The target is an NAD(P)H-dependent oxidoreductase from Lacibacter.

Target sequence: MKRILAICASNKPNSINRLLLSAACLKLTGAEVQTMLLSDVSIPFYNELIEENEGVPGEVLRIHQTFTEADGFVLACPEHNGLPPAVFKNLYDWLSRINQRVFADKPVMLLSTSPGENGGASNLSLIRELLPRWGGIPAGFFALGKFYSNFHSSEKRITNPLLNLMLDQEIAVFESAIHHPQFA

Starting minibinder sequence: NEEEFEEIFERMVKRFEKIFESFKELEKEADEEDKKMFERQFERLEKVYEKFLKNFKELKEERIMKRRR

Predicted starting complex, target first:
Amino acid sequence: MKRILAICASNKPNSINRLLLSAACLKLTGAEVQTMLLSDVSIPFYNELIEENEGVPGEVLRIHQTFTEADGFVLACPEHNGLPPAVFKNLYDWLSRINQRVFADKPVMLLSTSPGENGGASNLSLIRELLPRWGGIPAGFFALGKFYSNFHSSEKRITNPLLNLMLDQEIAVFESAIHHPQFA
Amino acid sequence: NEEEFEEIFERMVKRFEKIFESFKELEKEADEEDKKMFERQFERLEKVYEKFLKNFKELKEERIMKRRR
């Protein structure tokens, strides 16, 4: 049984990206999924003086351990001004102090959604480019535009059949990679 | 183990085949303007599937070679 860490990188607990994350994870088979919400993470803004005087926060050490134990990641990351949210960057900055290869050379599926047409695709493309540097193997990429038109919140599913099938395709890419990383 | 390897392969083949069939069903109902989009998705799906089959064949051959060593 593969262990998948599903991460919602929103700074809000009630994020549409959390709903997309849930819908994608429901399509996974043969995997144990653990969900982490960055809105629940409480760590200081990274500062070299904090690190020098107090060391790496205990919560960061626990999250690092969870990352190390994962066989793959599903990252739902909203777009803030064309970039990842500050909470994600901050967690990355702290984790990189332990090991620069934050994703432990594991497959990472990228998800994003927004009310607008592009669904956060610009931010996701940036993350996809950076993933190999971060120790991640890009394995699946899906941006859902027009969230409120294309997603049924209570059933946690994409309502547009073509878009849903495109997500199925990306899930297949990710599942291939978590079993054999060279499939990515 | 070898049974898990073959089970994973069979499951992934079925997933790809179902995705192909679903695209074909949607294409039957598509407007003429949507045909270019379906062609691009079919081409992408074919590339992904061909890569999966190639890599799986290579992994299977590696497992056979390890048994002879």
């Amino acid at each position: 049984m593969k262990r998948i860490l599903a991460i919602c990188a929103s700074n809000k607990p009630n994020s549409i990206n959390r709903l997309l994350l849930s819908a994608a994870c429901l399509k996974l088979t043969g995997a144990e999924v653990q969900t982490m919400l960055l809105s629940d993470v409480s760590i200081p803004f990274y500062n070299e003086l904090i690190e020098e005087n107090e060391g790496v926060p205990g919560e960061v050490l626990r999250i690092h351990q969870t990352f190390t134990e994962a066989d793959g990641f599903v990252l739902a990351c909203p777009e803030h001004n064309g970039l990842p949210p500050a909470v994600f960057k901050n967690l990355y900055d702290w984790l990189s102090r332990i090991n620069q290869r934050v994703f432990a050379d594991k497959p990472v599926m990228l998800l994003s959604t927004s009310p607008g047409e592009n669904g956060g695709a610009s931010n996701l493309s940036l993350i996809r480019e950076l993933l190999p540097r971060w120790g991640g193997i890009p394995a699946g990429f899906f941006a859902l535009g027009k969230f409120y038109s294309n997603f049924h919140s209570s059933e946690k599913r994409i309502t547009n059949p073509l878009l849903n099938l495109m997500l199925d395709q990306e899930i297949a890419v990710f599942e291939s990679a978590i079993h054999h990383p060279q499939f990515a | 183990n070898e049974e898990e390897f073959e089970e994973i392969f069979e499951r992934m083949v079925k997933r790809f085949e179902k995705i192909f069939e679903s695209f074909k069903e949607l294409e039957k109902e598509a407007d003429e303007e949507d045909k270019k989009m379906f062609e691009r998705q079919f081409e992408r799906l074919e590339k992904v599937y061909e890569k999966f089959l190639k890599n799986f064949k290579e992994l299977k051959e590696e497992r056979i070679m390890k048994r002879r060593r």

All structures and binding outcomes here are computational estimates, and none has been measured.

Step 1 makes the edits R11P, Q41E, F56M and L59A. The binder's Arg11 hydrogen-bonds to target Thr29 and His179, its Gln41 touches Met166, its Phe56 touches Phe183, and its Leu59 lies against His180, Gln182 and Phe183. Against the starting design, the variant likely ties on predicted binding. Glu41 keeps its partner, Pro11 and Met56 lose theirs, and Ala59 only grazes target His180. These losses do not explain the tie, and the starting design stays.

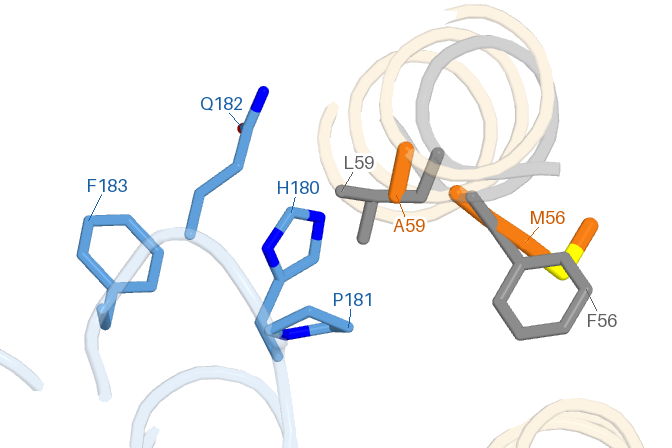
L59A and F56M near target His180 and Phe183, with old side chains gray, new ones orange and target residues blue. The close-ups each come from a single predicted structure, whose polar contacts are dashed; the discussion ignores those that don't recur across predictions.

Step 2 tries F16K and S22F. Binder Phe16 rests on target Ala172, and binder Ser22 on Leu165. The predicted interaction suffers greatly, and no reliable bound arrangement emerges. Burying a charge at position 16 or crowding position 22 could be responsible.

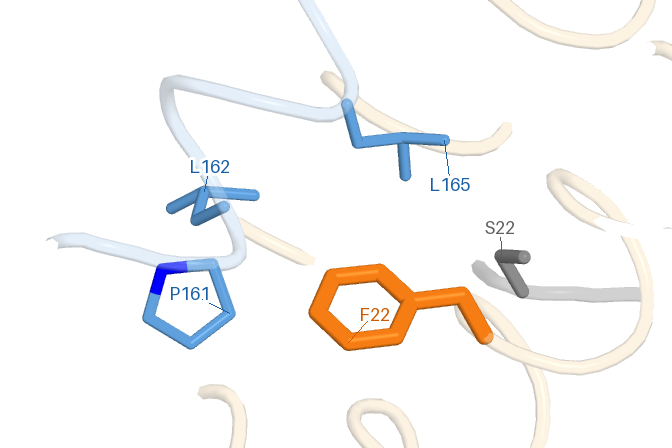
S22F beside target Pro161, Leu162 and Leu165.

Step 3 combines L26M, F38E, Q41P and L45T. The binder's Leu26 covers target Pro161 and Leu165, its Phe38 brushes Leu162, its Gln41 meets Met166, and its Leu45 meets Gln169. Given these edits, the binder is expected to bind far worse. Its placement becomes uncertain. Proline, which disrupts helical hydrogen bonding, is one suspect among the four.

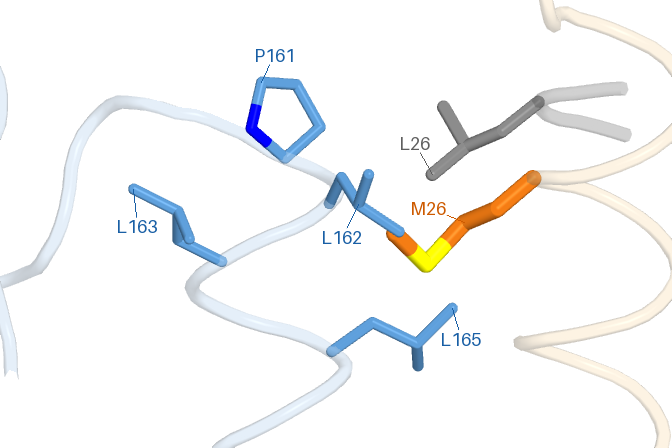
L26M, overlaid on the earlier pose, near target Pro161, Leu162 and Leu165.

Step 4 makes R11S, I19L, L26I and L45Q. On the target, the old residues touch Thr29 and His179, Asp168, Pro161 and Leu165, and Gln169, respectively. Incorporating these edits is predicted to reduce affinity sharply. With no dependable model of the complex, contacts cannot tell us why.

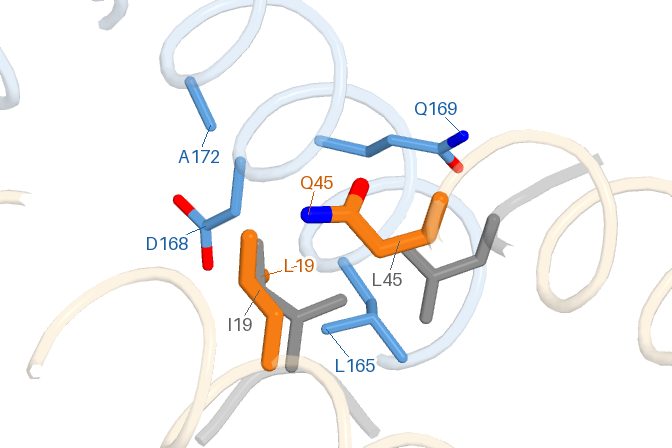
I19L and L45Q with target Leu165, Asp168, Gln169 and Ala172.

Step 5 tries I8T, F16N, F38Y and L59M. The binder's Ile8 touches target His179, its Phe16 touches Ala172, its Phe38 skims Leu162, and its Leu59 meets the loop around Gln182. As modelled, this is a large loss for binding, with no clear docking position. Polar replacements at 8 and 16 may remove useful hydrophobic surface.

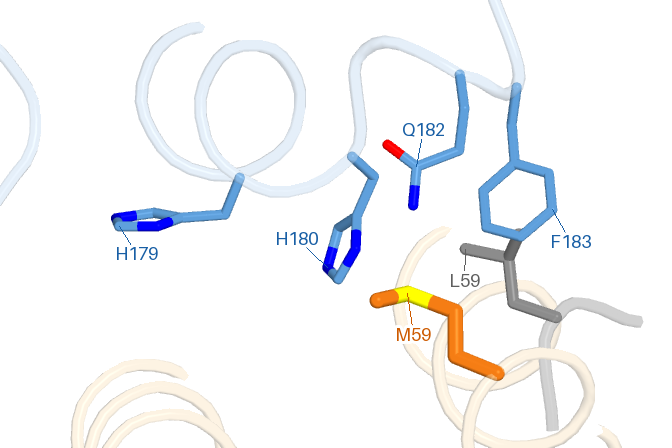
L59M near target His179, His180, Gln182 and Phe183.

Step 6 brings R15K, I19V, F23Y and L59D. Binder Arg15 hydrogen-bonds to the target's Lys27 backbone, touches Ala172 and forms a salt bridge with Glu175. The binder's Ile19 meets target Asp168, its Phe23 covers Leu162 and Leu165, and its Leu59 meets His180, Gln182 and Phe183. Against the starting design, the variant wins on predicted binding by a wide margin, becoming the best design so far.

Lys15 keeps the backbone bond and salt bridge and adds a hydrogen bond to target Thr29. Val19 nestles among target Leu165, Asp168 and Gln169, Tyr23 hydrogen-bonds to that glutamine, and Asp59 touches target Pro181. The added polar pairing plausibly helps, though no edit is isolated.

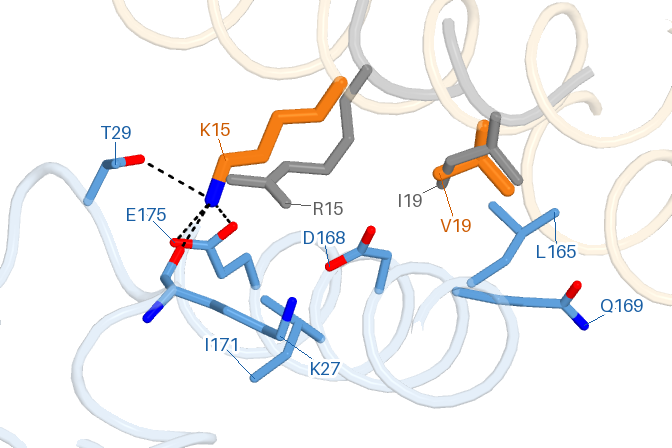
R15K and I19V with target Lys27, Thr29, Leu165, Asp168, Gln169 and Glu175.

Step 7 tests S22L and Y23F. Both old residues touch target Leu165, and binder Tyr23 also bonds to Gln169. The modelled interaction suffers. Both replacements still reach target Leu165, and Phe23 regains Leu162, but it lacks the hydroxyl for the hydrogen bond. That loss is a likely cause, although the larger residue at 22 may contribute.

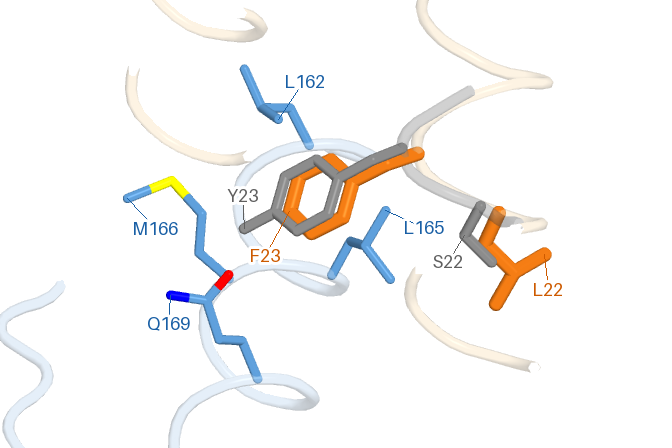
Y23F and S22L near target Leu162, Leu165, Met166 and Gln169.

Step 8 makes F16L and R44M. Binder Phe16 contacts target Ala172 and Ser176, while binder Arg44 forms a salt bridge with Glu170. With these edits, the binder is predicted to bind much worse. It docks differently, with Leu16 just grazing target Gln169 and Met44 grazing target Arg128. The ring, the charge pair or both probably help hold the helices in place.

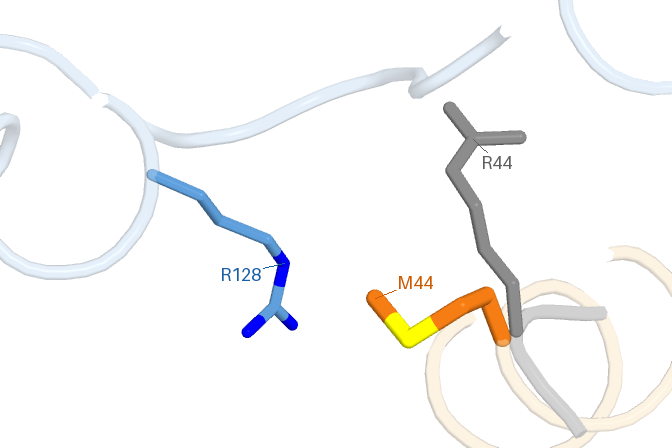
R44M near target Arg128, with the old binder overlaid on the new pose.

Step 9 introduces V48D and F56Y. Binder Val48 sits against target Val173, and binder Phe56 now has no steady partner. Incorporating the pair is predicted to boost affinity, and both edits carry forward. Asp48 keeps the contact with target Val173 and hydrogen-bonds to Gln169, while Tyr56 leans on target His180. Either new contact could explain the gain; a carboxylate is a natural acceptor for a glutamine's amide hydrogens.

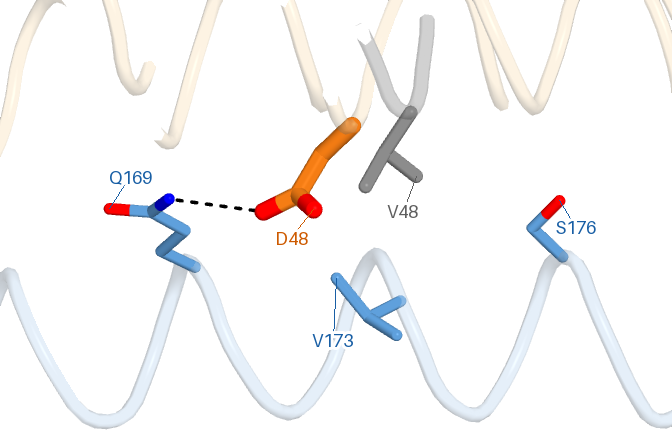
V48D with target Gln169, Val173 and Ser176.

Step 10 tries F38Q and F52L. The two binder rings currently touch target Leu162 and Ser176, respectively. By the prediction, this is a loss for binding. Both contacts survive, and Gln38 adds target Leu163, but the binder shifts and its Lys15 loses the bond to target Lys27. The rings may help set the binder's orientation.

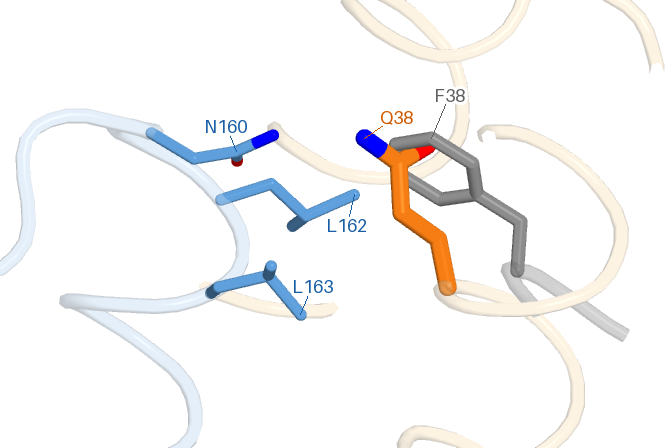
F38Q near target Asn160, Leu162 and Leu163, with the old binder overlaid on the new pose.

Step 11 combines E4G, Q41P, L45K and F52Q. Binder Glu4 has no lasting contact, while the other three touch target Met166, Gln169 and Ser176, in that order. Against the best design so far, the variant loses heavily on predicted binding. It cannot be placed with confidence, perhaps because glycine and proline both tend to destabilize helices.

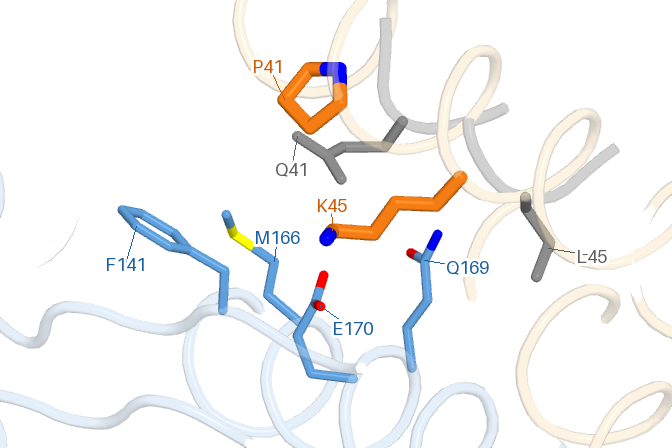
L45K and Q41P, overlaid on the earlier pose, near target Phe141, Met166, Gln169 and Glu170.

Step 12 makes E4R and K15N. Binder Glu4 lacks a steady partner, whereas binder Lys15 engages target Lys27, Thr29 and Glu175. The predicted strength of the interaction is essentially unaffected, and neither edit is kept. In a different pose, Asn15 only brushes the target helix, while Arg4 hydrogen-bonds to target Thr29 and touches His179. The arginine may compensate for the missing lysine.

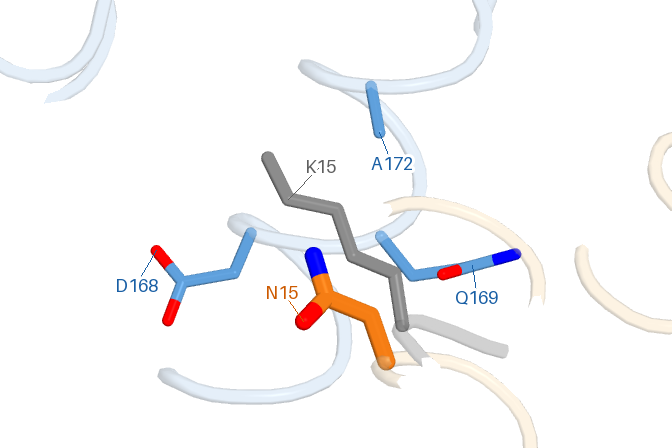
K15N near target Asp168, Gln169 and Ala172, with the old binder overlaid on the new pose.

Step 13 tries F5W, M12E, S22E and Y56L. The binder's Phe5 and Tyr56 touch target His180, its Met12 spans Ala172, Glu175 and Ser176, and its Ser22 meets Leu165. Given these edits, the binder is expected to bind far worse. It shifts: Trp5 reaches target Phe183, Glu22 stays on target Leu165, and Glu12 and Leu56 disengage. Repulsion between binder Glu12 and target Glu175 is one possible cause.

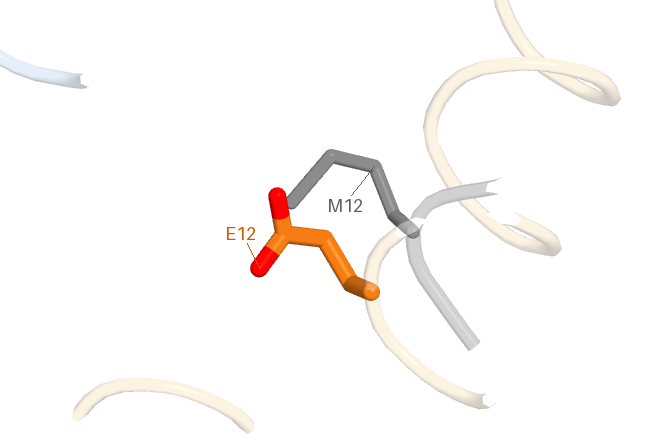
M12E, with the old binder overlaid on the new pose and no target residue close enough to draw.

Step 14 introduces F9N and L45A. Binder Phe9 makes no steady target contact, and binder Leu45 lies against Gln169. Incorporating these edits is predicted to raise affinity, and both are kept. Asn9 hydrogen-bonds to target His180, while Ala45 scarcely reaches target Gln169. The new bond may supply the gain, and a large side chain at 45 appears dispensable here.

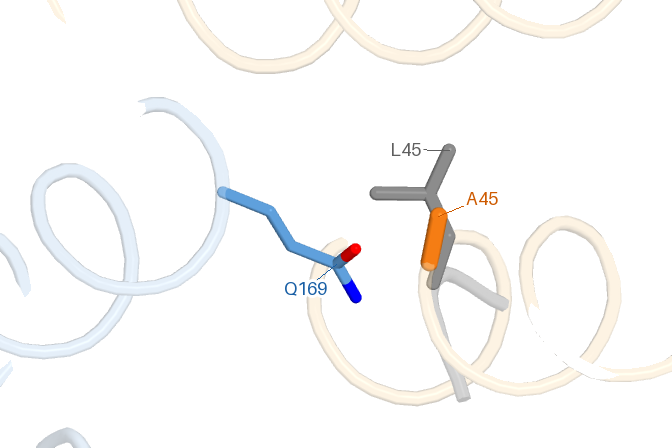
L45A beside target Gln169.

Step 15 makes Y56L and D59N. Binder Tyr56 rests on target His180, and binder Asp59 now hydrogen-bonds to that histidine and touches Phe183. As computed, this is a large loss for binding. Both replacements only graze target His180, and binder Glu62 loses its bond to target Gln182, suggesting a loosened hold on this loop.

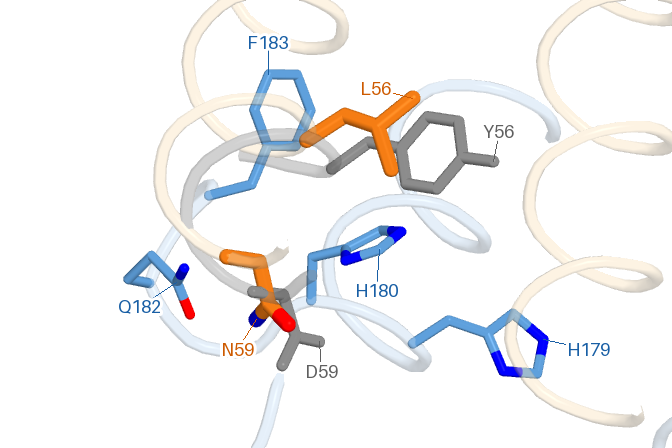
D59N and Y56L near target His179, His180, Gln182 and Phe183.

The best design overall comes from step 14 and is predicted to bind far better than the start. It carries F9N, R15K, I19V, F23Y, L45A, V48D, F56Y and L59D.

Final sequence: NEEEFEEINERMVKKFEKVFESYKELEKEADEEDKKMFERQFERAEKDYEKFLKNYKEDKEERIMKRRR

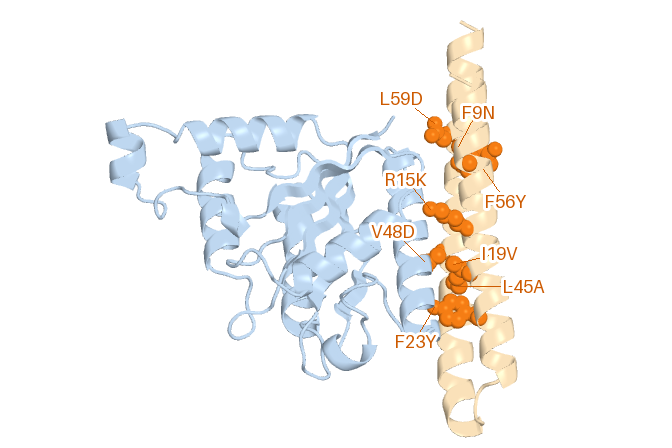
The whole final complex, target pale blue and binder pale orange, with side chains that differ from the start as orange spheres.

The predictions favor hydrophobic cover along the target helix from Pro161 to His179, secured by polar partners, although grouped edits leave individual credit uncertain. Binder Val19, Tyr23, Leu26, Met37 and Phe38 cover the patch around target Leu162 and Leu165, with binder Phe16 and Met12 farther along. Target Gln169 suits hydrogen-bonding side chains, supplied by binder Tyr23 and Asp48. Positive charges at binder positions 15 and 44 pair with target Glu175 and Glu170. Around target His180, the favored binder has an aromatic Tyr56 and hydrogen-bonding Asn9 and Asp59.

The predictions disfavor combinations that replace binder Phe16 or Phe52, put proline at 41 or an acid at 12, remove the hydroxyl at 23 or the charge at 44, or trade Tyr56 for leucine.